# Mutating a minibinder against L-2-amino-thiazoline-4-carboxylic acid hydrolase

Target hydrolase: MAYEHVHKDFHGALSFALQFLSDRYGRGEMEGYLRQVAREIYGPLRKRLRQEGLKALEEHWRKVFTLEGAEEGRDFTLSYEEGALVLRVRRCPAVHHIKERGYKLAEDFCESTRVVNEGICRPVGYDCSVDYERGAGRCVQRFWREG

Starting binder: MRKFLEILNSPGFSEEAKAKLALAVLFLRQAAINGLDLDEINALEFVDEALKSELSEEEKEEIREALREVKEEIKKDPAF

Backbone model:
Amino acid sequence: MAYEHVHKDFHGALSFALQFLSDRYGRGEMEGYLRQVAREIYGPLRKRLRQEGLKALEEHWRKVFTLEGAEEGRDFTLSYEEGALVLRVRRCPAVHHIKERGYKLAEDFCESTRVVNEGICRPVGYDCSVDYERGAGRCVQRFWREG
Amino acid sequence: MRKFLEILNSPGFSEEAKAKLALAVLFLRQAAINGLDLDEINALEFVDEALKSELSEEEKEEIREALREVKEEIKKDPAF
């Protein structure tokens, strides 16, 4: 499959790279890479989470999904339910672009979300979960303060 | 931008080189979203440590050129 557009086709290249990393070095090494990403570049968000609470995550995820072309309401929602921030993704822009272009979706593509979320949250006393069905392009992510 | 696509589409680059390029671009994009200074980030070296592999010096230089182009595009348009 030829890559024709840097942003649009980047998701396909990323999917390939995650699968390559897992195949070549094992899932543990792929997850280790993702934890290092969370450690090295999410420091500012982690600091905001510590200082401002879940509002920091709400603002961050709204920014990220909007930058990827998702429309709040239609494609995703952010709400608070029983003290947890809940991100409901009805149409993941990355997974849908990968599938629309015919690229192979990495087996553990959505695990990258869980691993990065944990790396952001757990060092500062928060926890999270990600519920998804492989390949569906939908998920529910939850974030809450540990007691 | 142009170099990024050239490398990804070229049969002359290994799958490992293409994977490292994609991972480095991810690192740059996420760093920009998080407000980090892209000029202080060595994305290739970061990714190279994760893969525990050797790229040729030619592959590394081509990847560095591609990353310079991507970095400039991200500065112009963070939604890049």

The site is mostly helical. Target Phe10, Phe20, Tyr33 and Ile41 offer packing surfaces, alongside charged Arg24, Glu40 and Glu68. The 80-residue binder meets them chiefly through helix 2. Every structure here, and every gain, loss or tie, is computed rather than measured.

Each round mutates the incumbent, the best binder so far.

## Round 1: p.Phe80Gln

Q: What does glutamine do at the binder's C-terminus?

A: It underperforms the starting design in silico. The backbone hydrogen bond to target His7 survives, but packing against target Val6 disappears, which may explain the drop.

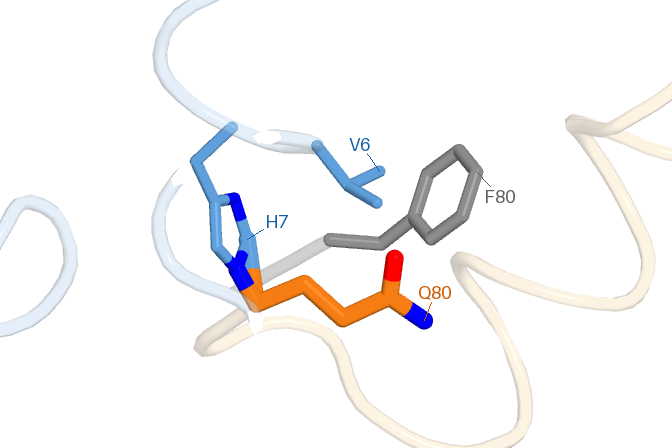
p.Phe80Gln beside target Val6 and His7, with the old side chain gray, the new orange and target residues blue. Here and below, any dashes link polar atoms that lie close in one sampled model; only those that persist from model to model count as bonds in the text.

## Round 2: p.Leu26Asn

Q: How does a polar amide fare in helix 2?

A: It outperforms in silico and becomes the incumbent. Asparagine keeps leucine's packing against target Phe10 and Leu14 and adds a hydrogen bond to target Tyr33, suggesting this spot suits a polar group.

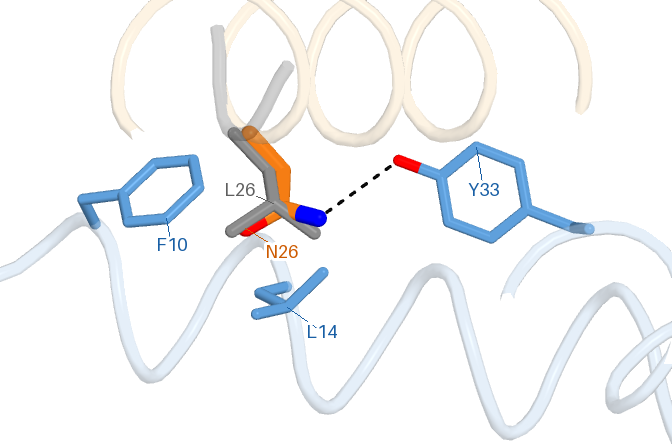
p.Leu26Asn with target Phe10, Leu14 and Tyr33.

## Round 3: p.Glu16Arg

Q: What follows a charge reversal early in helix 2?

A: The computed result is a tie, so the incumbent stays. Arginine still meets target Phe20 but loses the salt bridge to target Arg24 and the hydrogen bond to target Tyr25. Both appear dispensable.

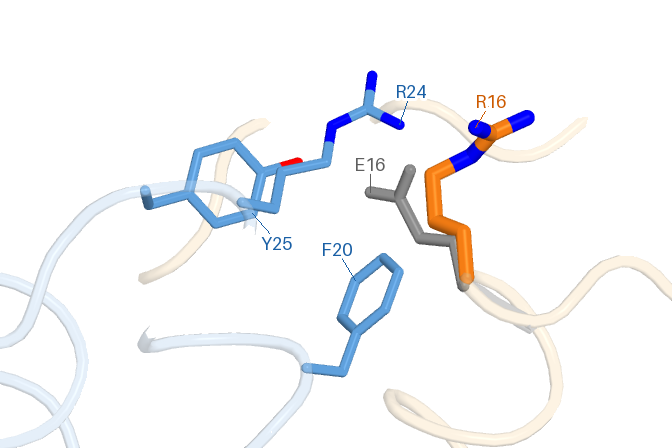
p.Glu16Arg with target Phe20, Arg24 and Tyr25.

## Round 4: p.Phe27Thr, p.Ala50Ser

Q: What do hydroxyls in helices 2 and 3 bring?

A: The pair outperforms by a wide margin in silico and is kept. Binder Thr27 trades the ring's contacts with target Val37 and Glu40 for a hydrogen bond to target Tyr33. Binder Ser50 rests against that tyrosine and bonds to target Gln36. Either mutation could drive the gain.

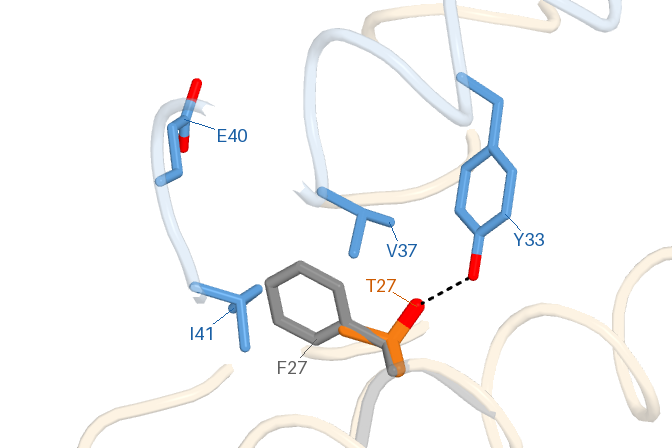
p.Phe27Thr with target Tyr33, Val37, Glu40 and Ile41.

## Round 5: p.Glu16Asp, p.Ile41Thr, p.Glu49Phe

Q: What if helices 2 and 3 change along with their connecting loop?

A: In silico, the trio underperforms. Binder Asp16 loses the salt bridge to target Arg24, and binder Phe49 gives up glutamate's hydrogen bond to target Gln36. Binder position 41 has little contact either way.

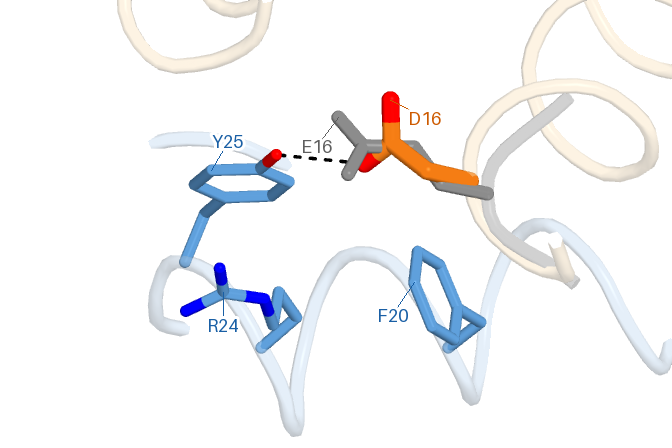
p.Glu16Asp with target Phe20, Arg24 and Tyr25.

## Round 6: p.Glu15Tyr, p.Asn26Ile

Q: How does a more hydrophobic helix 2 compare?

A: It underperforms in silico. Binder Tyr15 keeps glutamate's packing partners, while binder Ile26 cannot hydrogen-bond to target Tyr33 through its side chain. Lost polarity is a plausible cause, though untested alone here.

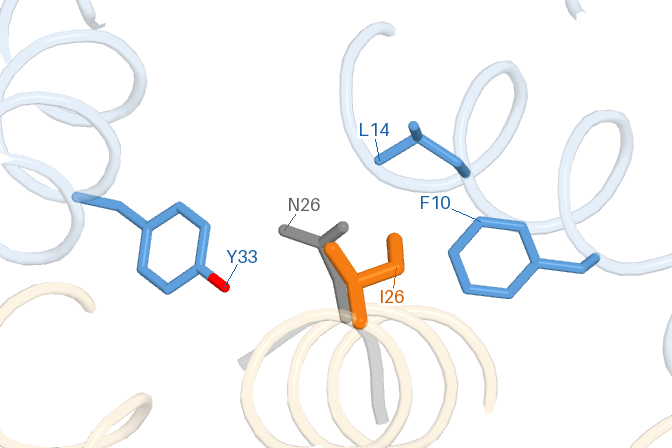
p.Asn26Ile with target Phe10, Leu14 and Tyr33.

## Round 7: p.Arg29Tyr, p.Glu49Arg, p.Leu51Val

Q: What if helices 2 and 3 change along with the following loop?

A: In silico, the trio outperforms and is carried forward. Binder Tyr29 replaces a salt bridge to target Glu68 with a hydrogen bond and adds packing against target His7 and Leu67. Binder Arg49 loses the bond to target Gln36 but turns likely repulsion from target Glu40 into a salt bridge. Binder Val51 still touches target Leu21. Their contributions cannot be separated.

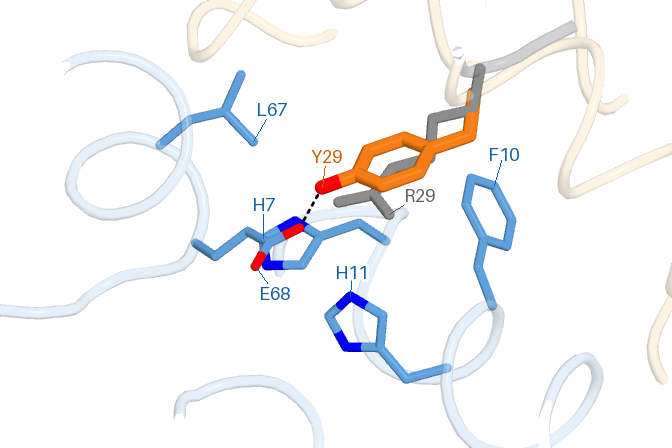
p.Arg29Tyr with target His7, Phe10, Leu67 and Glu68.

## Round 8: p.Ser50Met, p.Ile74Trp

Q: What does extra bulk do in helices 3 and 4?

A: The design underperforms in silico. Methionine forfeits serine's hydrogen bond to target Gln36, and tryptophan loses isoleucine's contact with target Phe10.

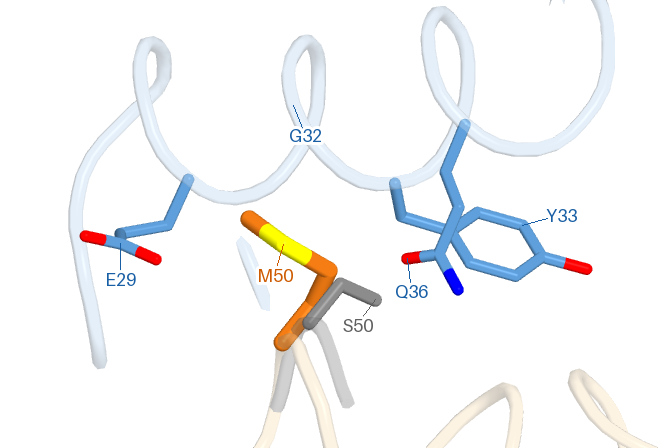
p.Ser50Met with target Gly32, Tyr33 and Gln36.

## Round 9: p.Ser50Asn, p.Val70Phe, p.Phe80Met

Q: How do these changes to helix 3, helix 4 and the tail fare?

A: They underperform in silico. Asparagine, although polar, also misses the bond to target Gln36. Binder Phe70 meets target Val6 instead of Phe10, while binder Met80 adds contact with target Tyr3.

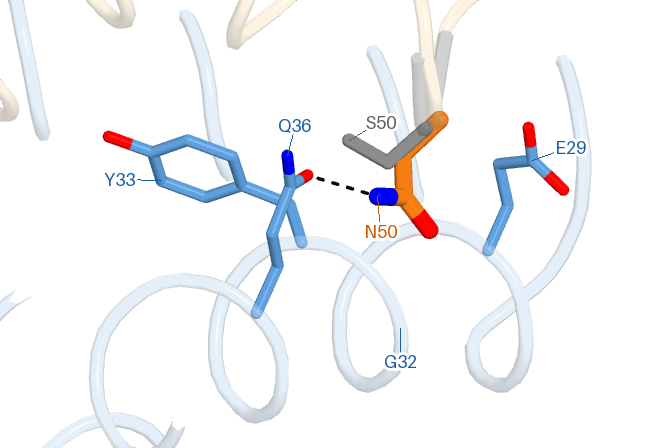
p.Ser50Asn with target Gly32, Tyr33 and Gln36.

## Round 10: p.Leu8Phe, p.Leu23Glu, p.Phe46Tyr

Q: What comes of mutating each of the first three helices?

A: This combination underperforms in silico. Binder Phe8 gains packing, but binder Glu23 loses target Ala17 and puts charge beside nonpolar target Leu21. Binder Tyr46 gains hydrogen bonds to the target backbone but leaves target Tyr33. The lost packing may outweigh the additions.

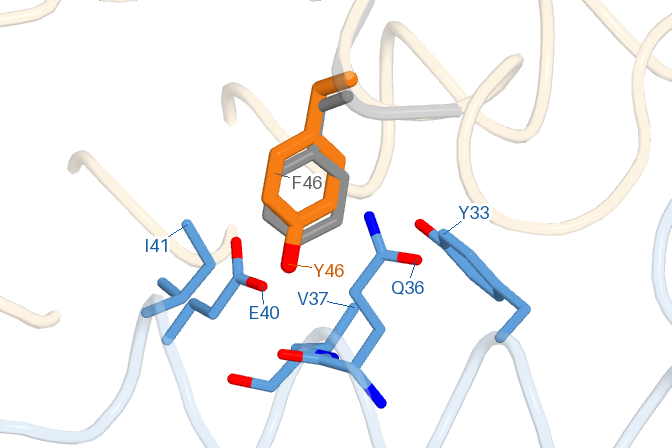
p.Phe46Tyr with target Tyr33, Gln36 and Val37.

## Round 11: p.Asn26Tyr

Q: Can a phenol replace this helix 2 amide?

A: It roughly matches the incumbent in silico and is not adopted. Tyrosine touches target Leu14 without bonding to target Tyr33, so polar character may matter more than that particular bond.

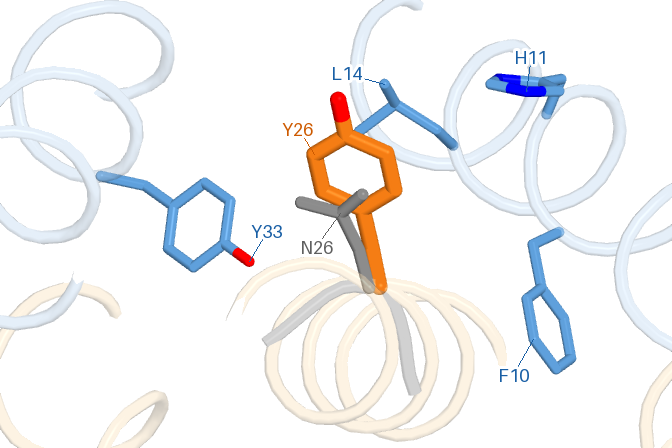
p.Asn26Tyr with target Phe10, His11, Leu14 and Tyr33.

## Round 12: p.Glu16Val, p.Ala19Leu

Q: What do branched hydrophobic residues do early in helix 2?

A: They make little difference in silico, and the incumbent stays. Valine sheds the polar links to target Arg24 and Tyr25, while leucine reaches beyond alanine's partners to target Leu21.

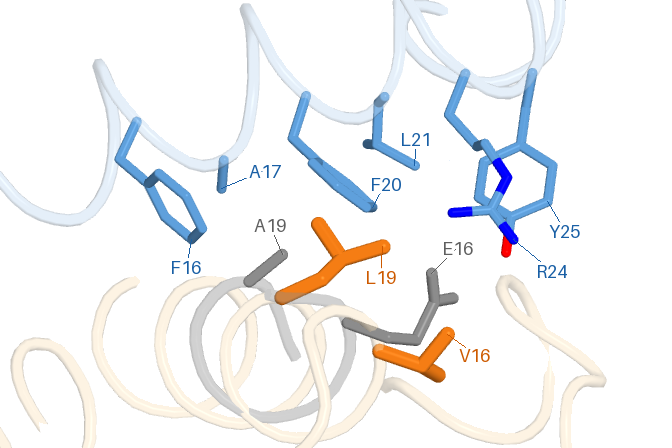
p.Glu16Val and p.Ala19Leu with target Phe20, Leu21, Arg24 and Tyr25.

## Round 13: p.Leu5Tyr, p.Glu16Ala, p.Gln30Glu

Q: What happens when polar groups are redistributed across helices 1 and 2?

A: The design draws level in silico and is set aside. Binder Tyr5 adds a hydrogen bond to target Asp9, and binder Ala16 retains only target Phe20. Binder Glu30 preserves glutamine's bond to target Tyr42.

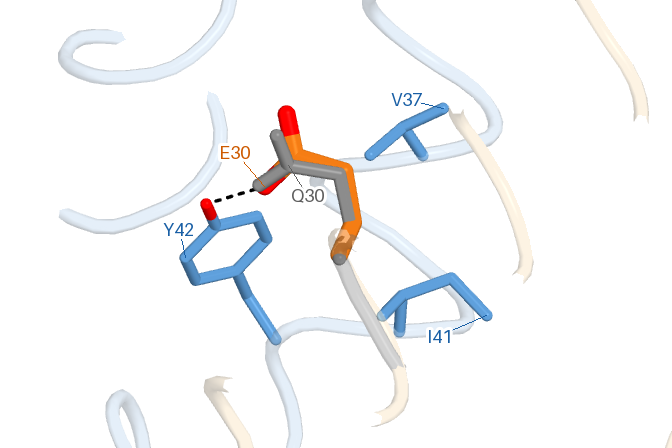
p.Gln30Glu with target Val37, Ile41 and Tyr42.

## Round 14: p.Met1Ile, p.Thr27Met, p.Asp77Tyr

Q: What if both ends change along with helix 2?

A: The result underperforms in silico. Binder Ile1 packs as before, but binder positions 26 and 27 both lose their hydrogen bonds to target Tyr33. Binder Tyr77 replaces aspartate's bonds to target Tyr3, His5 and the Val6 backbone with packing, apparently a poor exchange.

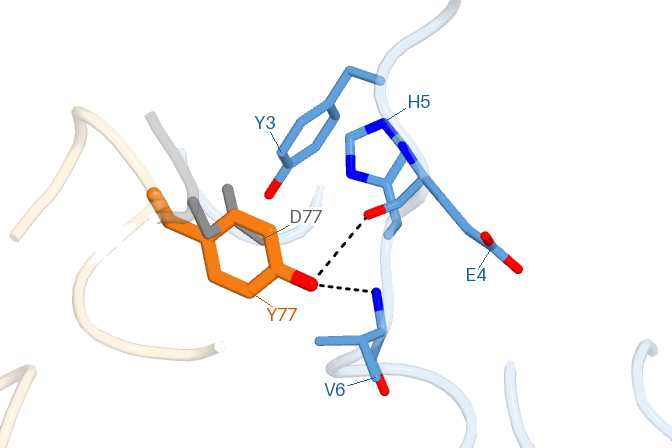
p.Asp77Tyr with target Tyr3, Glu4, His5 and Val6.

## Round 15: p.Pro78Met

Q: Does replacing the tail's proline matter?

A: The effect is about neutral in silico, so proline stays. Methionine picks up target Leu67 as binder Tyr29 and Phe80 release it, perhaps an even trade.

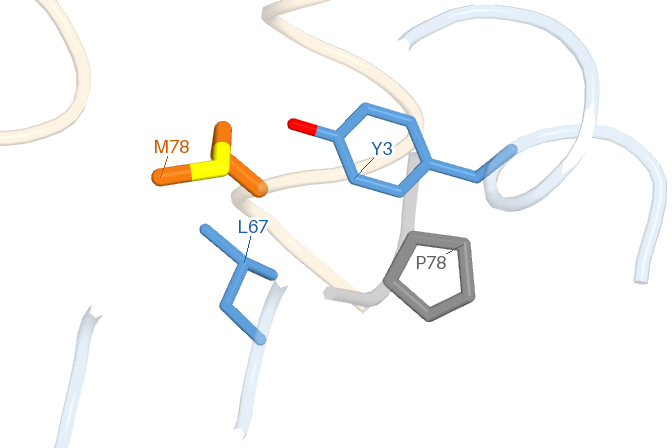
p.Pro78Met with target Tyr3 and Leu67, the old binder overlaid on the new pose.

## Round 16: p.Phe46Leu, p.Ser50Ala, p.Val51Leu

Q: How do these aliphatic residues fare in and after helix 3?

A: Together they underperform in silico. Binder Leu46 loses target Val37, and binder positions 46 and 50 both stop hydrogen-bonding to target Gln36. Binder Leu51 keeps valine's contact with target Leu21.

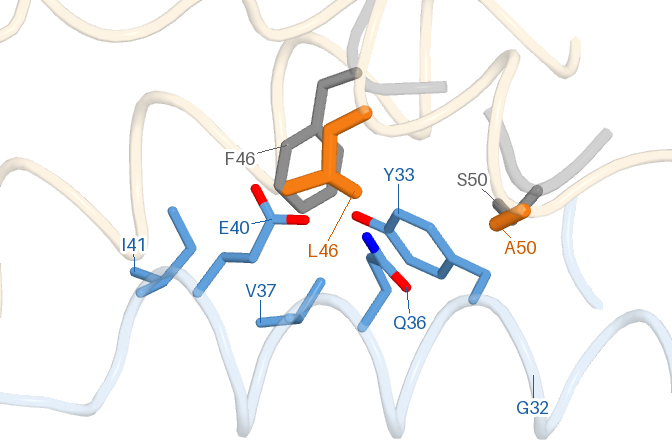
p.Phe46Leu and p.Ser50Ala with target Tyr33, Gln36 and Val37.

## Round 17: p.Phe4Lys, p.Glu15Leu, p.Ala31Tyr

Q: What if helix 1 gains charge and helix 2 gains hydrophobic surface?

A: In silico, this variant underperforms. Lysine loses the ring's packing against target Phe10 and Ala13, a likely cost. Binder Leu15 loses target Phe16, while binder Tyr31, like alanine, reaches only target Ile41.

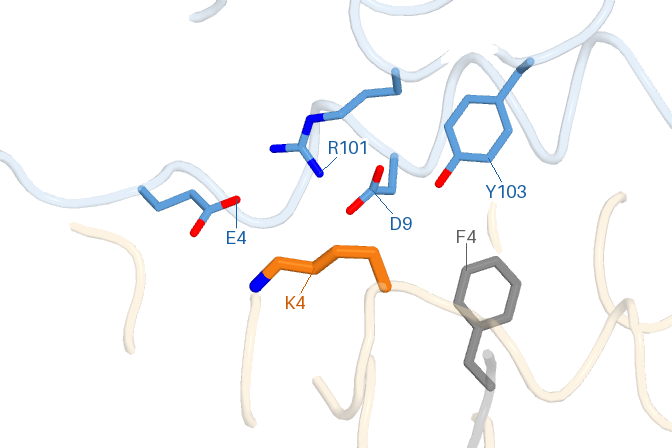
p.Phe4Lys with target Glu4, Asp9, Arg101 and Tyr103, the old binder overlaid on the new pose.

## The resulting design

The round 7 design is the best overall, far outperforming the start in silico with a confidently predicted interface. It carries p.Leu26Asn, p.Phe27Thr, p.Arg29Tyr, p.Glu49Arg, p.Ala50Ser and p.Leu51Val.

Final binder: MRKFLEILNSPGFSEEAKAKLALAVNTLYQAAINGLDLDEINALEFVDRSVKSELSEEEKEEIREALREVKEEIKKDPAF

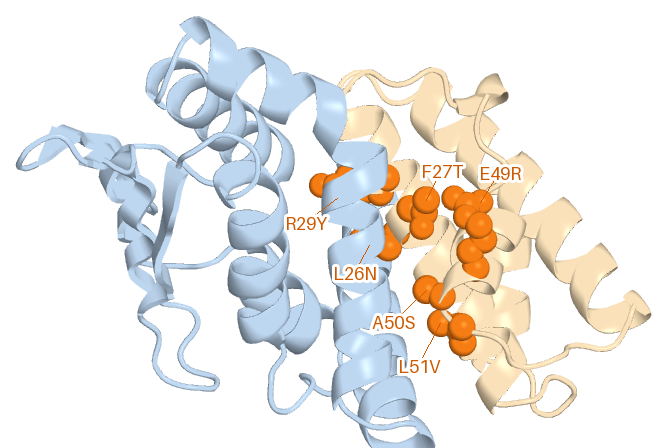
The final complex, with the target pale blue, the binder pale orange and side chains that differ from the start as orange spheres.

## What this target wants

The predictions favor polar groups around target Tyr33 and Gln36: asparagine or tyrosine at binder position 26, and small hydroxyl residues at 27 and 50. They also favor binder Tyr29 against target Phe10 and Glu68, and binder Arg49 opposite target Glu40. Among these, only position 26 is tested alone.

The preferred models retain hydrophobic packing from binder Phe4, Leu23, Phe46, Val70, Ile74 and Phe80, plus hydrogen bonds from binder Gln30 and Asp77. Binder position 16 appears fairly tolerant. With the caution that most evidence comes from combined mutations, the predictions argue against aliphatic residues at binder position 26, bulky nonpolar ones at 27, removing the hydroxyl at 50, and placing charge at 4 or 23.